How does a small protein grip a surface where greasy side chains lie right beside charged ones? This site on bacterial methylmalonyl-CoA epimerase mixes leucine, valine, proline and aromatic rings with arginines and glutamates. Covering the nonpolar groups is generally favorable, but polar groups that lose their water need new partners.

Target sequence: MKPMRLHHVGIIMPSMEKAEAFMDQFRLETDYMEYVEAYHAHCLFTKYGKDESPVELIIPTEGVLTEFRNGKGGLHHIAFEVEDVEKARREFEDKGLEMLEKEAVPGAGGIIVNFLRPRYGFGVLVEFVEQKN

The starting design is an 81-residue minibinder: MKKTVSLSELIELARKLRDEYEASDDPFDDDIQDALLELVEAFNAHIGGSERKISPSHLANDIPLAIDYLIRSAEAEEAAQ

Predicted complex (target, then binder):
Amino acid sequence: MKPMRLHHVGIIMPSMEKAEAFMDQFRLETDYMEYVEAYHAHCLFTKYGKDESPVELIIPTEGVLTEFRNGKGGLHHIAFEVEDVEKARREFEDKGLEMLEKEAVPGAGGIIVNFLRPRYGFGVLVEFVEQKN
Amino acid sequence: MKKTVSLSELIELARKLRDEYEASDDPFDDDIQDALLELVEAFNAHIGGSERKISPSHLANDIPLAIDYLIRSAEAEEAAQ
């Protein structure tokens, strides 16, 4: 079996200004940004080179994510790429490793995703990403 | 859980779940996670296709925040009815 490829790391930012300061400090550039209605957030993916992975900066405008870590934001999840997120769900759940969504949900940039329960991610919120493009 | 649970009942169940979490020594207890997901589903069924639906995936790594947010969301929805 091939090792899973890291797709991205997701970080909640309390504002667009903080997201921009983060990118400036670490010499990152916006690849694209899309508003994801389900999350009430702008989801910004940074540019990345060959054999690298982007950072996802999540800037919530309302809802529960605005309160993450008392509104300070921070590291939220890591994401692994899979060919088929629904197949991955079935394979993990057959081993007793349950996911959070009953079926895959859309993300920014044409991806579809699901999440492993943090219990089975060793306390880390782990996302599985299928790139549809 | 089906849409047969009233918002009042949902709020009481969520408060009970918060008490169970506070008493638990396992922050990722599967039974607590199951109960939370069922309550979120019940809440979302009450508001239908509203943009105020709560995503289960956003709540999973901070269960106390998720429960408190669910309680406040259900109280706001009940007050609007």
């Amino acid at each position: 079996m091939k090792p899973m490829r890291l797709h991205h790391v997701g970080i909640i930012m309390p504002s667009m200004e903080k997201a921009e300061a983060f990118m400036d400090q670490f010499r990152l550039e916006t690849d694209y940004m899309e508003y994801v209605e389900a999350y009430h957030a702008h989801c910004l993916f940074t540019k990345y080179g060959k054999d690298e992975s982007p950072v996802e900066l999540i800037i919530p405008t309302e809802g529960v994510l605005t309160e993450f870590r008392n509104g300070k934001g921070g590291l939220h999840h890591i994401a692994f790429e899979v060919e088929d997120v629904e197949k991955a769900r079935r394979e993990f759940e057959d081993k007793g490793l349950e996911m959070l969504e009953k079926e895959a949900v859309p993300g920014a940039g044409g991806i579809i995703v699901n999440f492993l329960r943090p219990r089975y991610g060793f306390g880390v919120l782990v996302e599985f990403v299928e790139q549809k493009n | 859980m089906k849409k047969t649970v009233s918002l009042s009942e949902l709020i009481e169940l969520a408060r009970k779940l918060r008490d169970e979490y506070e008493a638990s020594d396992d922050p990722f207890d599967d039974d607590i996670q199951d109960a939370l997901l069922e309550l979120v589903e019940a809440f979302n069924a009450h508001i239908g296709g509203s943009e105020r639906k709560i995503s289960p995936s956003h709540l999973a790594n901070d269960i106390p925040l998720a429960i408190d947010y669910l309680i406040r969301s259900a109280e706001a929805e009940e007050a609007a009815q």

All complexes of binder and target described here are computer models, and the outcomes are predicted from them rather than measured. Each step makes one or more swaps in the binder and is compared with the baseline, the best design so far.

Problem 1. Binder D26 forms a salt bridge with target R119. Binder F28 rests against target P118, R119 and G123, while binder D30 pairs with target R117 and R119 and hydrogen-bonds to Y120. What does D26A/F28N/D30G do?

Solution. The modelled interaction gets weaker, and the starting design remains the baseline. A26 and N28 have no lasting contacts, and G30 offers only a backbone hydrogen bond to target R119. Removing two acids and a ring probably leaves this arginine-rich patch poorly matched, though the costs cannot be separated.

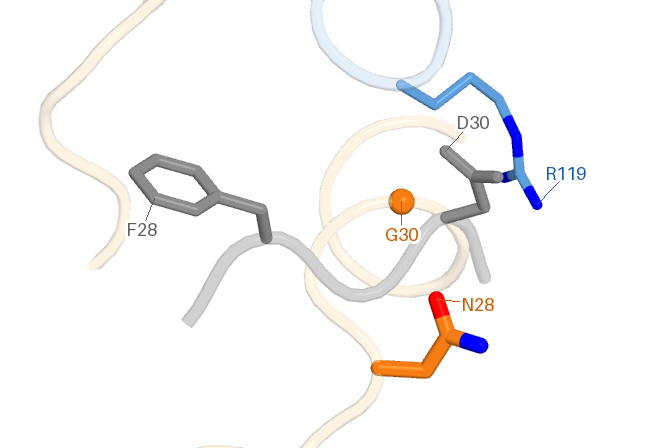
D30G and F28N near target R119, with the old binder laid onto the new pose, old side chains in gray, new ones in orange and target residues in blue. Only one of the repeated predictions is pictured each time, with dashes for its possible hydrogen bonds; the description keeps to bonds found in a majority of the models.

Problem 2. Binder L37, in helix 2, grazes target L100 and R117. Binder Y69, in helix 3, lies against target G63 and V64. How does L37K/Y69I fare?

Solution. It ranks far lower and is dropped. No reliable bound arrangement emerges, so there are no new contacts to read. A lysine near target R117 may be repelled, and isoleucine may be a poor substitute for a flat ring.

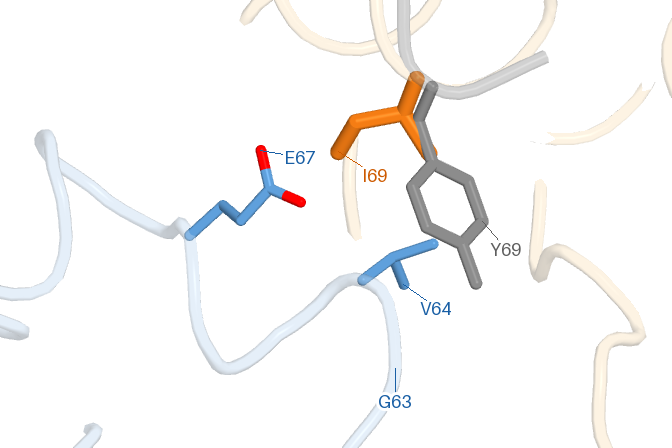
Y69I with target G63, V64 and E67.

Problem 3. The binder's loop residue H58 touches target Y39 and L65. The binder's own L65, in helix 3, meets target V64 and E67. What follows from H58E/L65A?

Solution. The pair is predicted to strengthen binding and enters the baseline. E58 hydrogen-bonds to target H40 and contacts V64, while A65 only brushes the target. Elsewhere, binder D31 replaces D26 as a salt-bridge partner of target R119. The new hydrogen bond may outweigh the lost leucine packing, but neither swap is tested alone.

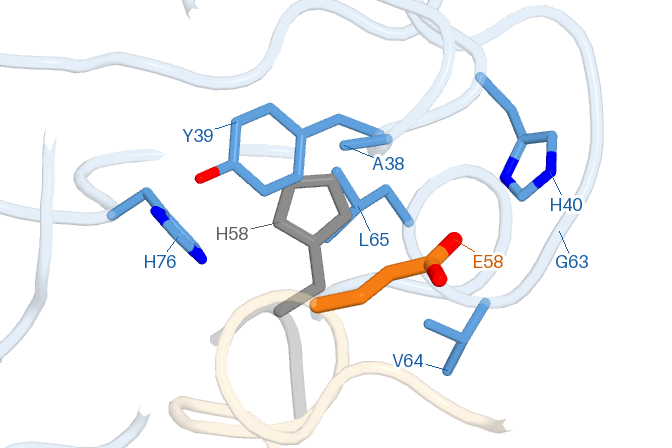
H58E among target residues including Y39, H40, V64 and L65.

Problem 4. Binder D30, in helix 2, now simply leans on target R119. What is the effect of D30Q?

Solution. It is predicted to be harmful, so the baseline stands. Q30 leans on the same arginine, and the contacts do not explain the decline. Losing a negative charge near a positive patch is one possibility.

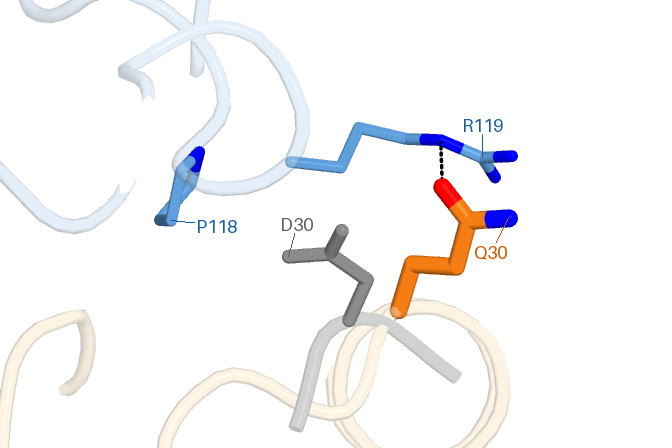
D30Q beside target P118 and R119.

Problem 5. Further along helix 2, binder D34 forms salt bridges with target R117 and R119. What happens with D34R?

Solution. The design ranks lower and is set aside. R34 finds a salt bridge with target E98 but sits close to the positive R117, and binder D31 loses its bridge to target R119. One new ion pair apparently cannot repay those losses.

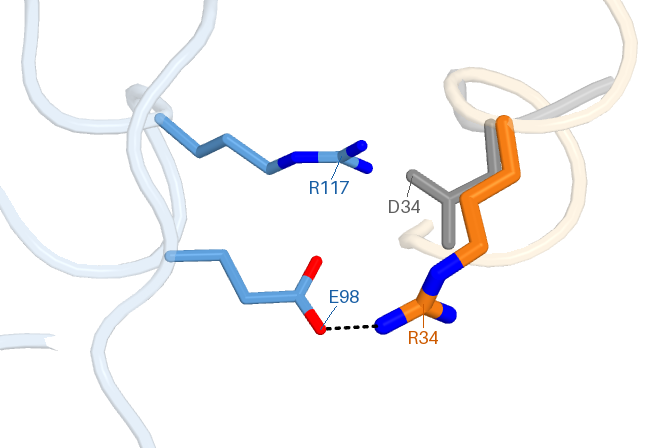
D34R with target E98 and R117, the old binder laid onto the new pose.

Problem 6. The binder's loop residue A60 touches target L125, and binder R72, in helix 3, pairs with target E67. How does A60M/R72K compare?

Solution. The change is predicted to be about neutral and is not kept. M60 reaches target L100, P118 and L125 and makes a backbone hydrogen bond to H76, while K72 holds no steady contact. A gain and a loss may cancel, or both may be small.

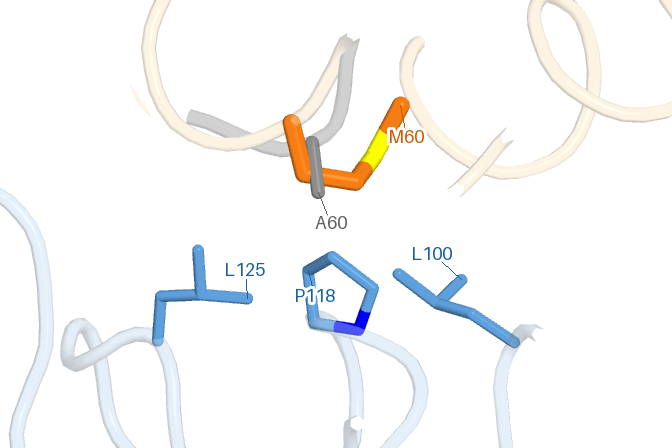
A60M with target L100, P118 and L125.

Problem 7. Binder Q33 contacts target P118, and binder D34 bridges target R117 and R119. In the loop, binder N61 sits against target F68 and L125 and hydrogen-bonds to the H76 backbone. What comes of Q33H/D34W/N61Y?

Solution. The trio is predicted to be strongly deleterious and is discarded. The model cannot place the binder with confidence. Plausibly, tryptophan forfeits the salt bridges and tyrosine is too large for the asparagine's niche.

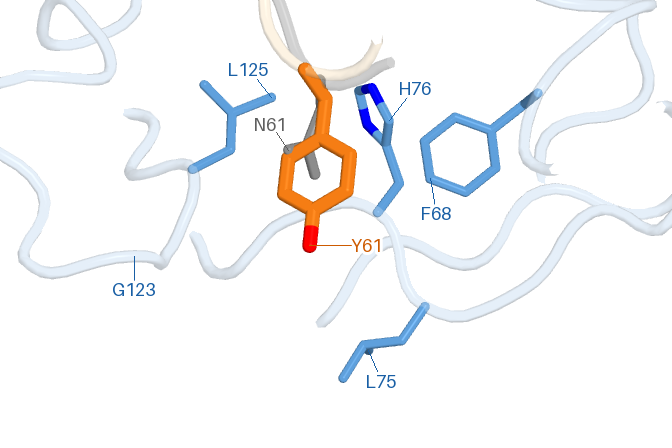
N61Y with target F68, L75, H76, G123 and L125.

Problem 8. The binder's loop residue P56 rests on target L100 and E101. Where does P56L rank?

Solution. It ranks lower, leaving the baseline unchanged. L56 makes only glancing contact with those two residues. In this setting, looser packing or the loss of proline's backbone restraint may be the cost.

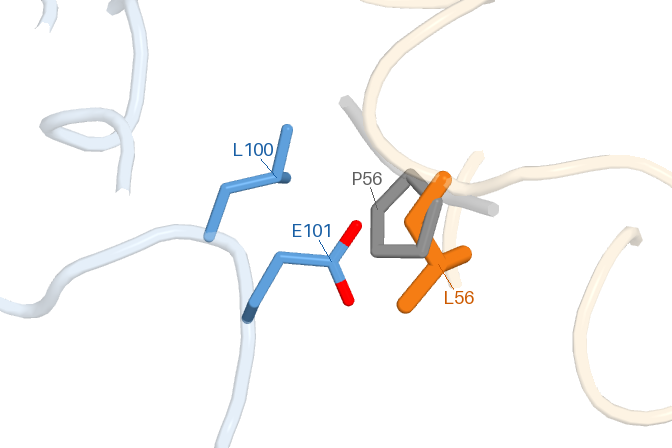
P56L beside target L100 and E101.

Problem 9. In helix 2, binder D31 pairs with target R119, and binder D34 with both R117 and R119. What does D31P/D34P do?

Solution. It is predicted to weaken binding greatly, and both aspartates stay. No dependable complex results. Proline lacks both the charge for these salt bridges and the amide hydrogen that helps hold a helix together, so pairing and local shape may both suffer.

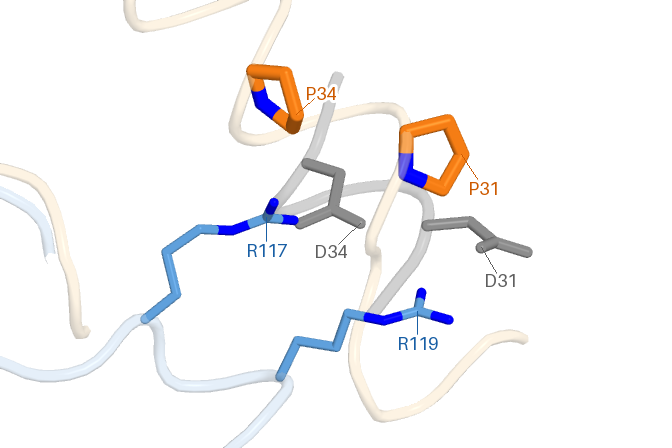
D31P and D34P with target R117 and R119.

Problem 10. Binder D30 contacts target R119, binder P56 lies on target L100 and E101, and binder A66, in helix 3, skims target V64. How does D30Q/P56L/A66G turn out?

Solution. The modelled interaction gets stronger, and all three swaps join the baseline. Q30 now nestles against target P118 and R119, with hydrogen bonds involving both its own backbone and that of R119. L56 and G66 touch the target only lightly.

D30Q and P56L each rank lower alone, so context matters. Glycine might let the binder settle differently, but A66G is never isolated and its contacts offer no explanation.

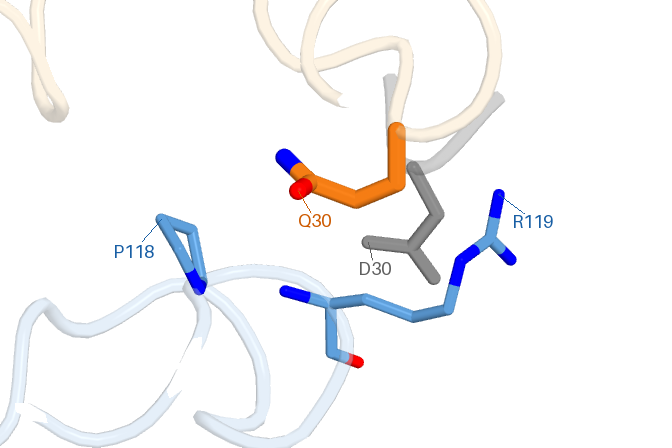
D30Q with target P118 and R119.

Problem 11. Binder E51, in a loop, has no stable partner. Binder S57 hydrogen-bonds to target E101 through both side chain and backbone, and touches F115. What is expected of E51S/S57Q?

Solution. The pair ranks far lower and is rejected. S51 is also unengaged. Q57 contacts target Y39, E101 and F115 without the E101 hydrogen bonds, and binder D34 loses its bridge to target R117. Glutamine may be too long to bond as serine does.

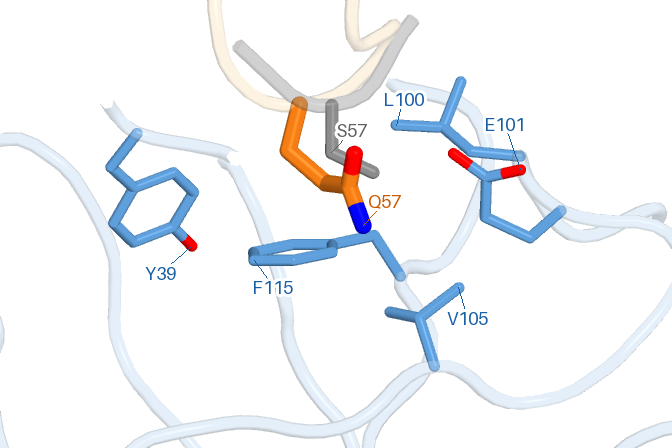
S57Q with target Y39, L100, E101, V105 and F115.

Problem 12. Binder Q30 touches target P118 and hydrogen-bonds with R119, while binder S57 bonds to target E101. What about Q30L/S57Q?

Solution. The modelled interaction gets much weaker, so neither swap is retained. L30 keeps a backbone hydrogen bond to target R119, but its side chain can form none. Q57 bonds to target Y39 instead of E101. Two large declines sharing S57Q cast suspicion on that swap without isolating it.

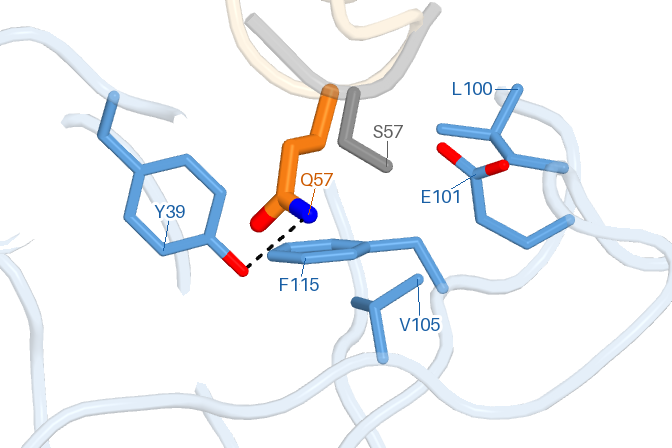
S57Q amid target Y39, L100, E101, V105 and F115.

Problem 13. Binder L56 lightly touches target L100 and E101, and its neighbor S57 engages target E101 and F115. How does L56Y/S57F fare?

Solution. It is predicted to be very harmful, and the baseline holds. Y56 lies against target L100 and E101, and F57 reaches target Y39, I58, L65, H76, H77 and F115. Yet the E101 hydrogen bonds vanish, and binder L59 leaves target V64. The rings may displace the loop, so more contact need not mean a better fit.

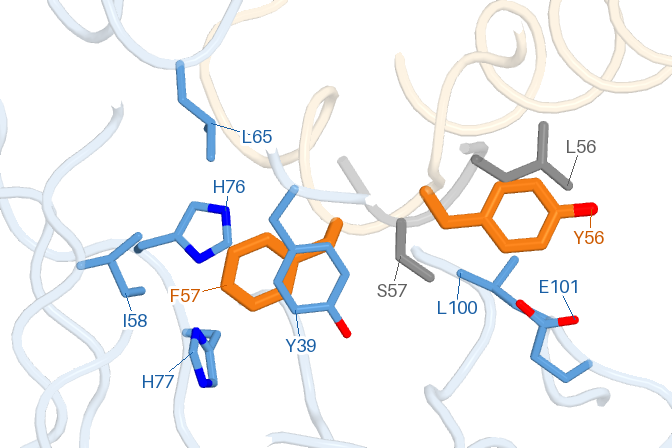
L56Y and S57F among target residues including Y39, H76, L100 and E101.

Problem 14. Binder D34 pairs with target R117 and R119, binder G66 hardly reaches target V64, and binder Y69 covers target G63 and V64. What does D34N/G66L/Y69M yield?

Solution. This design ranks far lower and goes no further. Its placement on the target is uncertain. Asparagine keeps roughly aspartate's shape without its charge, which may matter, but added bulk at binder position 66 or the missing ring at 69 could also be responsible.

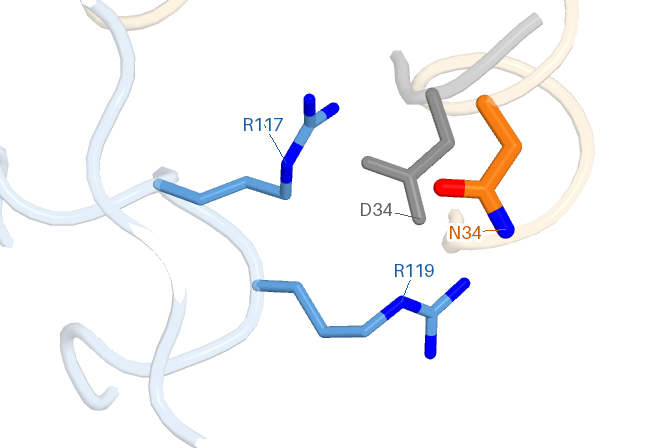
D34N with target R117 and R119, the variant laid onto the earlier design's pose.

Problem 15. Binder L37, in helix 2, now sits against target L100. What is the effect of L37F?

Solution. The swap is predicted to be beneficial and is carried forward. F37 spans target L100 and P118, and binder F28 regains contact with P118 as binder Q33 loses it. Here a single swap earns the credit, probably because the ring covers more of this nonpolar patch.

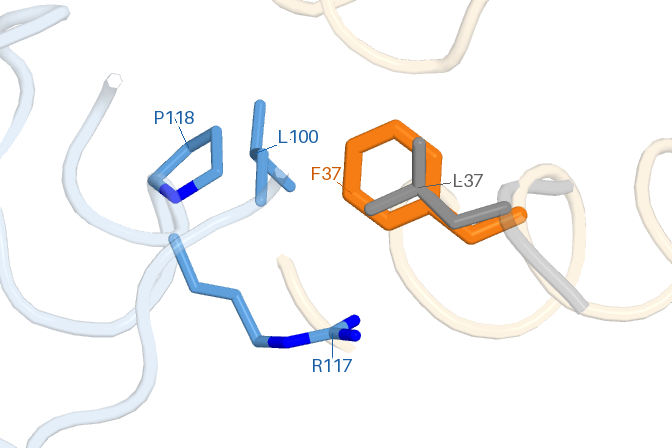
L37F with target L100, R117 and P118.

Problem 16. Binder D34 bridges target R117 and R119, binder F37 covers target L100 and P118, and binder L56 also meets L100. Where does D34S/F37Y/L56V land?

Solution. It ranks far below the baseline, which is retained. With no trustworthy pose, the cause is open. Loss of the aspartate is a recurring suspect, though tyrosine's hydroxyl on a nonpolar patch or valine's shorter reach may contribute.

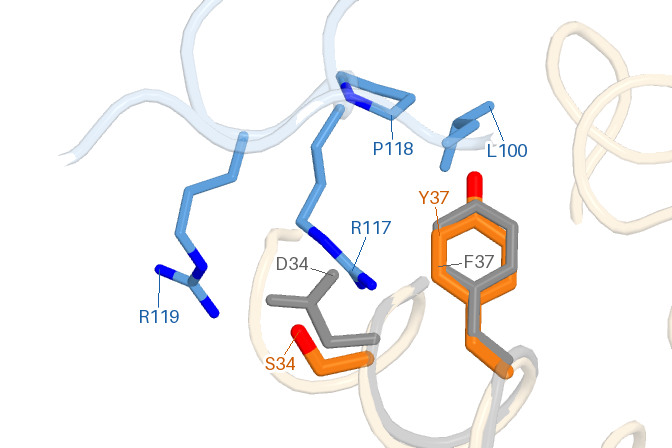
F37Y and D34S with target L100, R117, P118 and R119, the variant laid onto the earlier design's pose.

Problem 17. The binder's loop residue S55 hydrogen-bonds to target E101, while binder E78, in helix 3, has no regular target contact. What does S55L/E78K do?

Solution. It is predicted to be helpful and becomes the baseline. L55 lies against target A38, Y39, E101 and V105. Binder L56 gains a backbone hydrogen bond to target E101, and binder S57 a hydrogen bond to target Y39. Leucine likely seats the loop better, although a longer-range charge effect of E78K cannot be excluded.

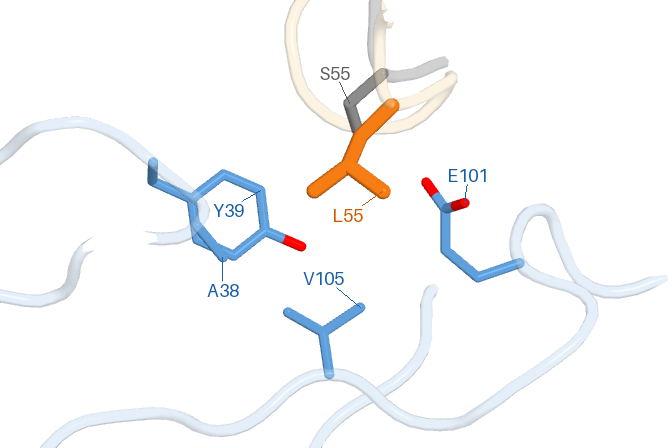
S55L with target A38, Y39, E101 and V105.

Problem 18. The binder's loop residue D62 touches target F68 and hydrogen-bonds to the R69 backbone. Binder R72 pairs with target E67. How does D62N/R72Y compare?

Solution. The pair is predicted to weaken binding sharply and is not adopted. N62 still touches target F68 but bonds to the V64 backbone instead, and Y72 finds no lasting partner. Step 6 loses the same salt bridge with no net penalty, so either D62N matters here or A60M compensates there.

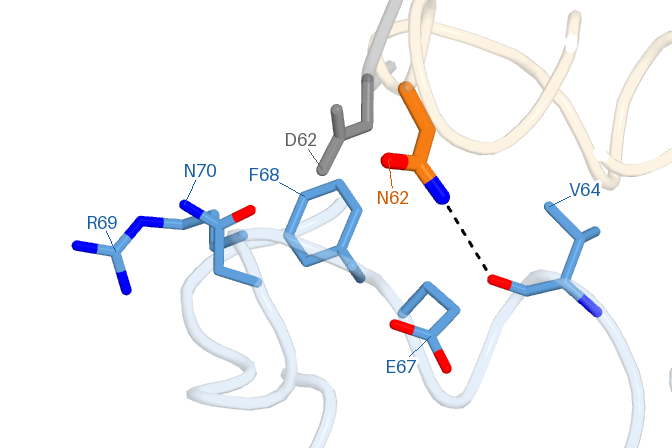
D62N with target V64, E67, F68, R69 and N70.

The best design comes from step 17. It carries D30Q/L37F/S55L/P56L/H58E/L65A/A66G/E78K and ranks far higher than the start.

Final sequence: MKKTVSLSELIELARKLRDEYEASDDPFDQDIQDALFELVEAFNAHIGGSERKILLSELANDIPAGIDYLIRSAEAEKAAQ

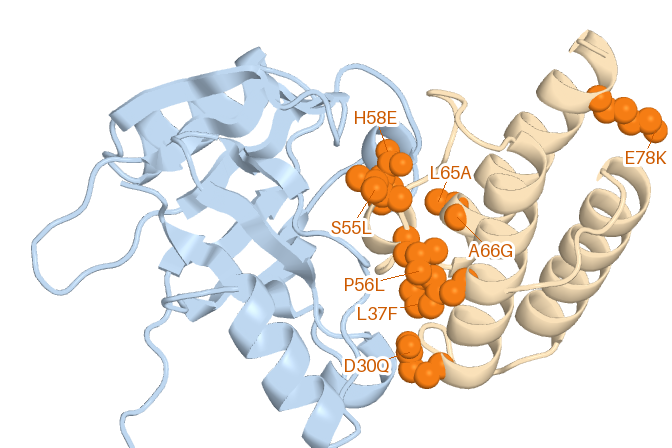
The whole final complex, with the target in pale blue, the binder in pale orange and side chains that differ from the start as orange spheres.

The predictions favor a binder whose helix 2 meets target R117 and R119 with acids, at position 31 and especially 34, where every design lacking aspartate ranks lower. Binder F28 and F37 cover the neighboring nonpolar surface around target P118. Binder Q30 adds hydrogen bonds, but is favored only in combination with other swaps.

In the binder's central loop, they favor leucine for packing at 55, a small hydrogen-bonding serine at 57, glutamate at 58 facing target H40, and compact polar N61 and D62 bonding to the target's backbone. On helix 3, the favored design keeps Y69 over target G63 and V64, and R72 opposite target E67.

The changes to avoid, mostly judged from combined swaps, are prolines in helix 2, a neutral or positive residue at binder position 34, lysine at 37, bulk at 57 or 61, and loss of the ring at 69. Added nonpolar surface is favored where it leaves the key salt bridges and the hydrogen bonds of binder S57 intact.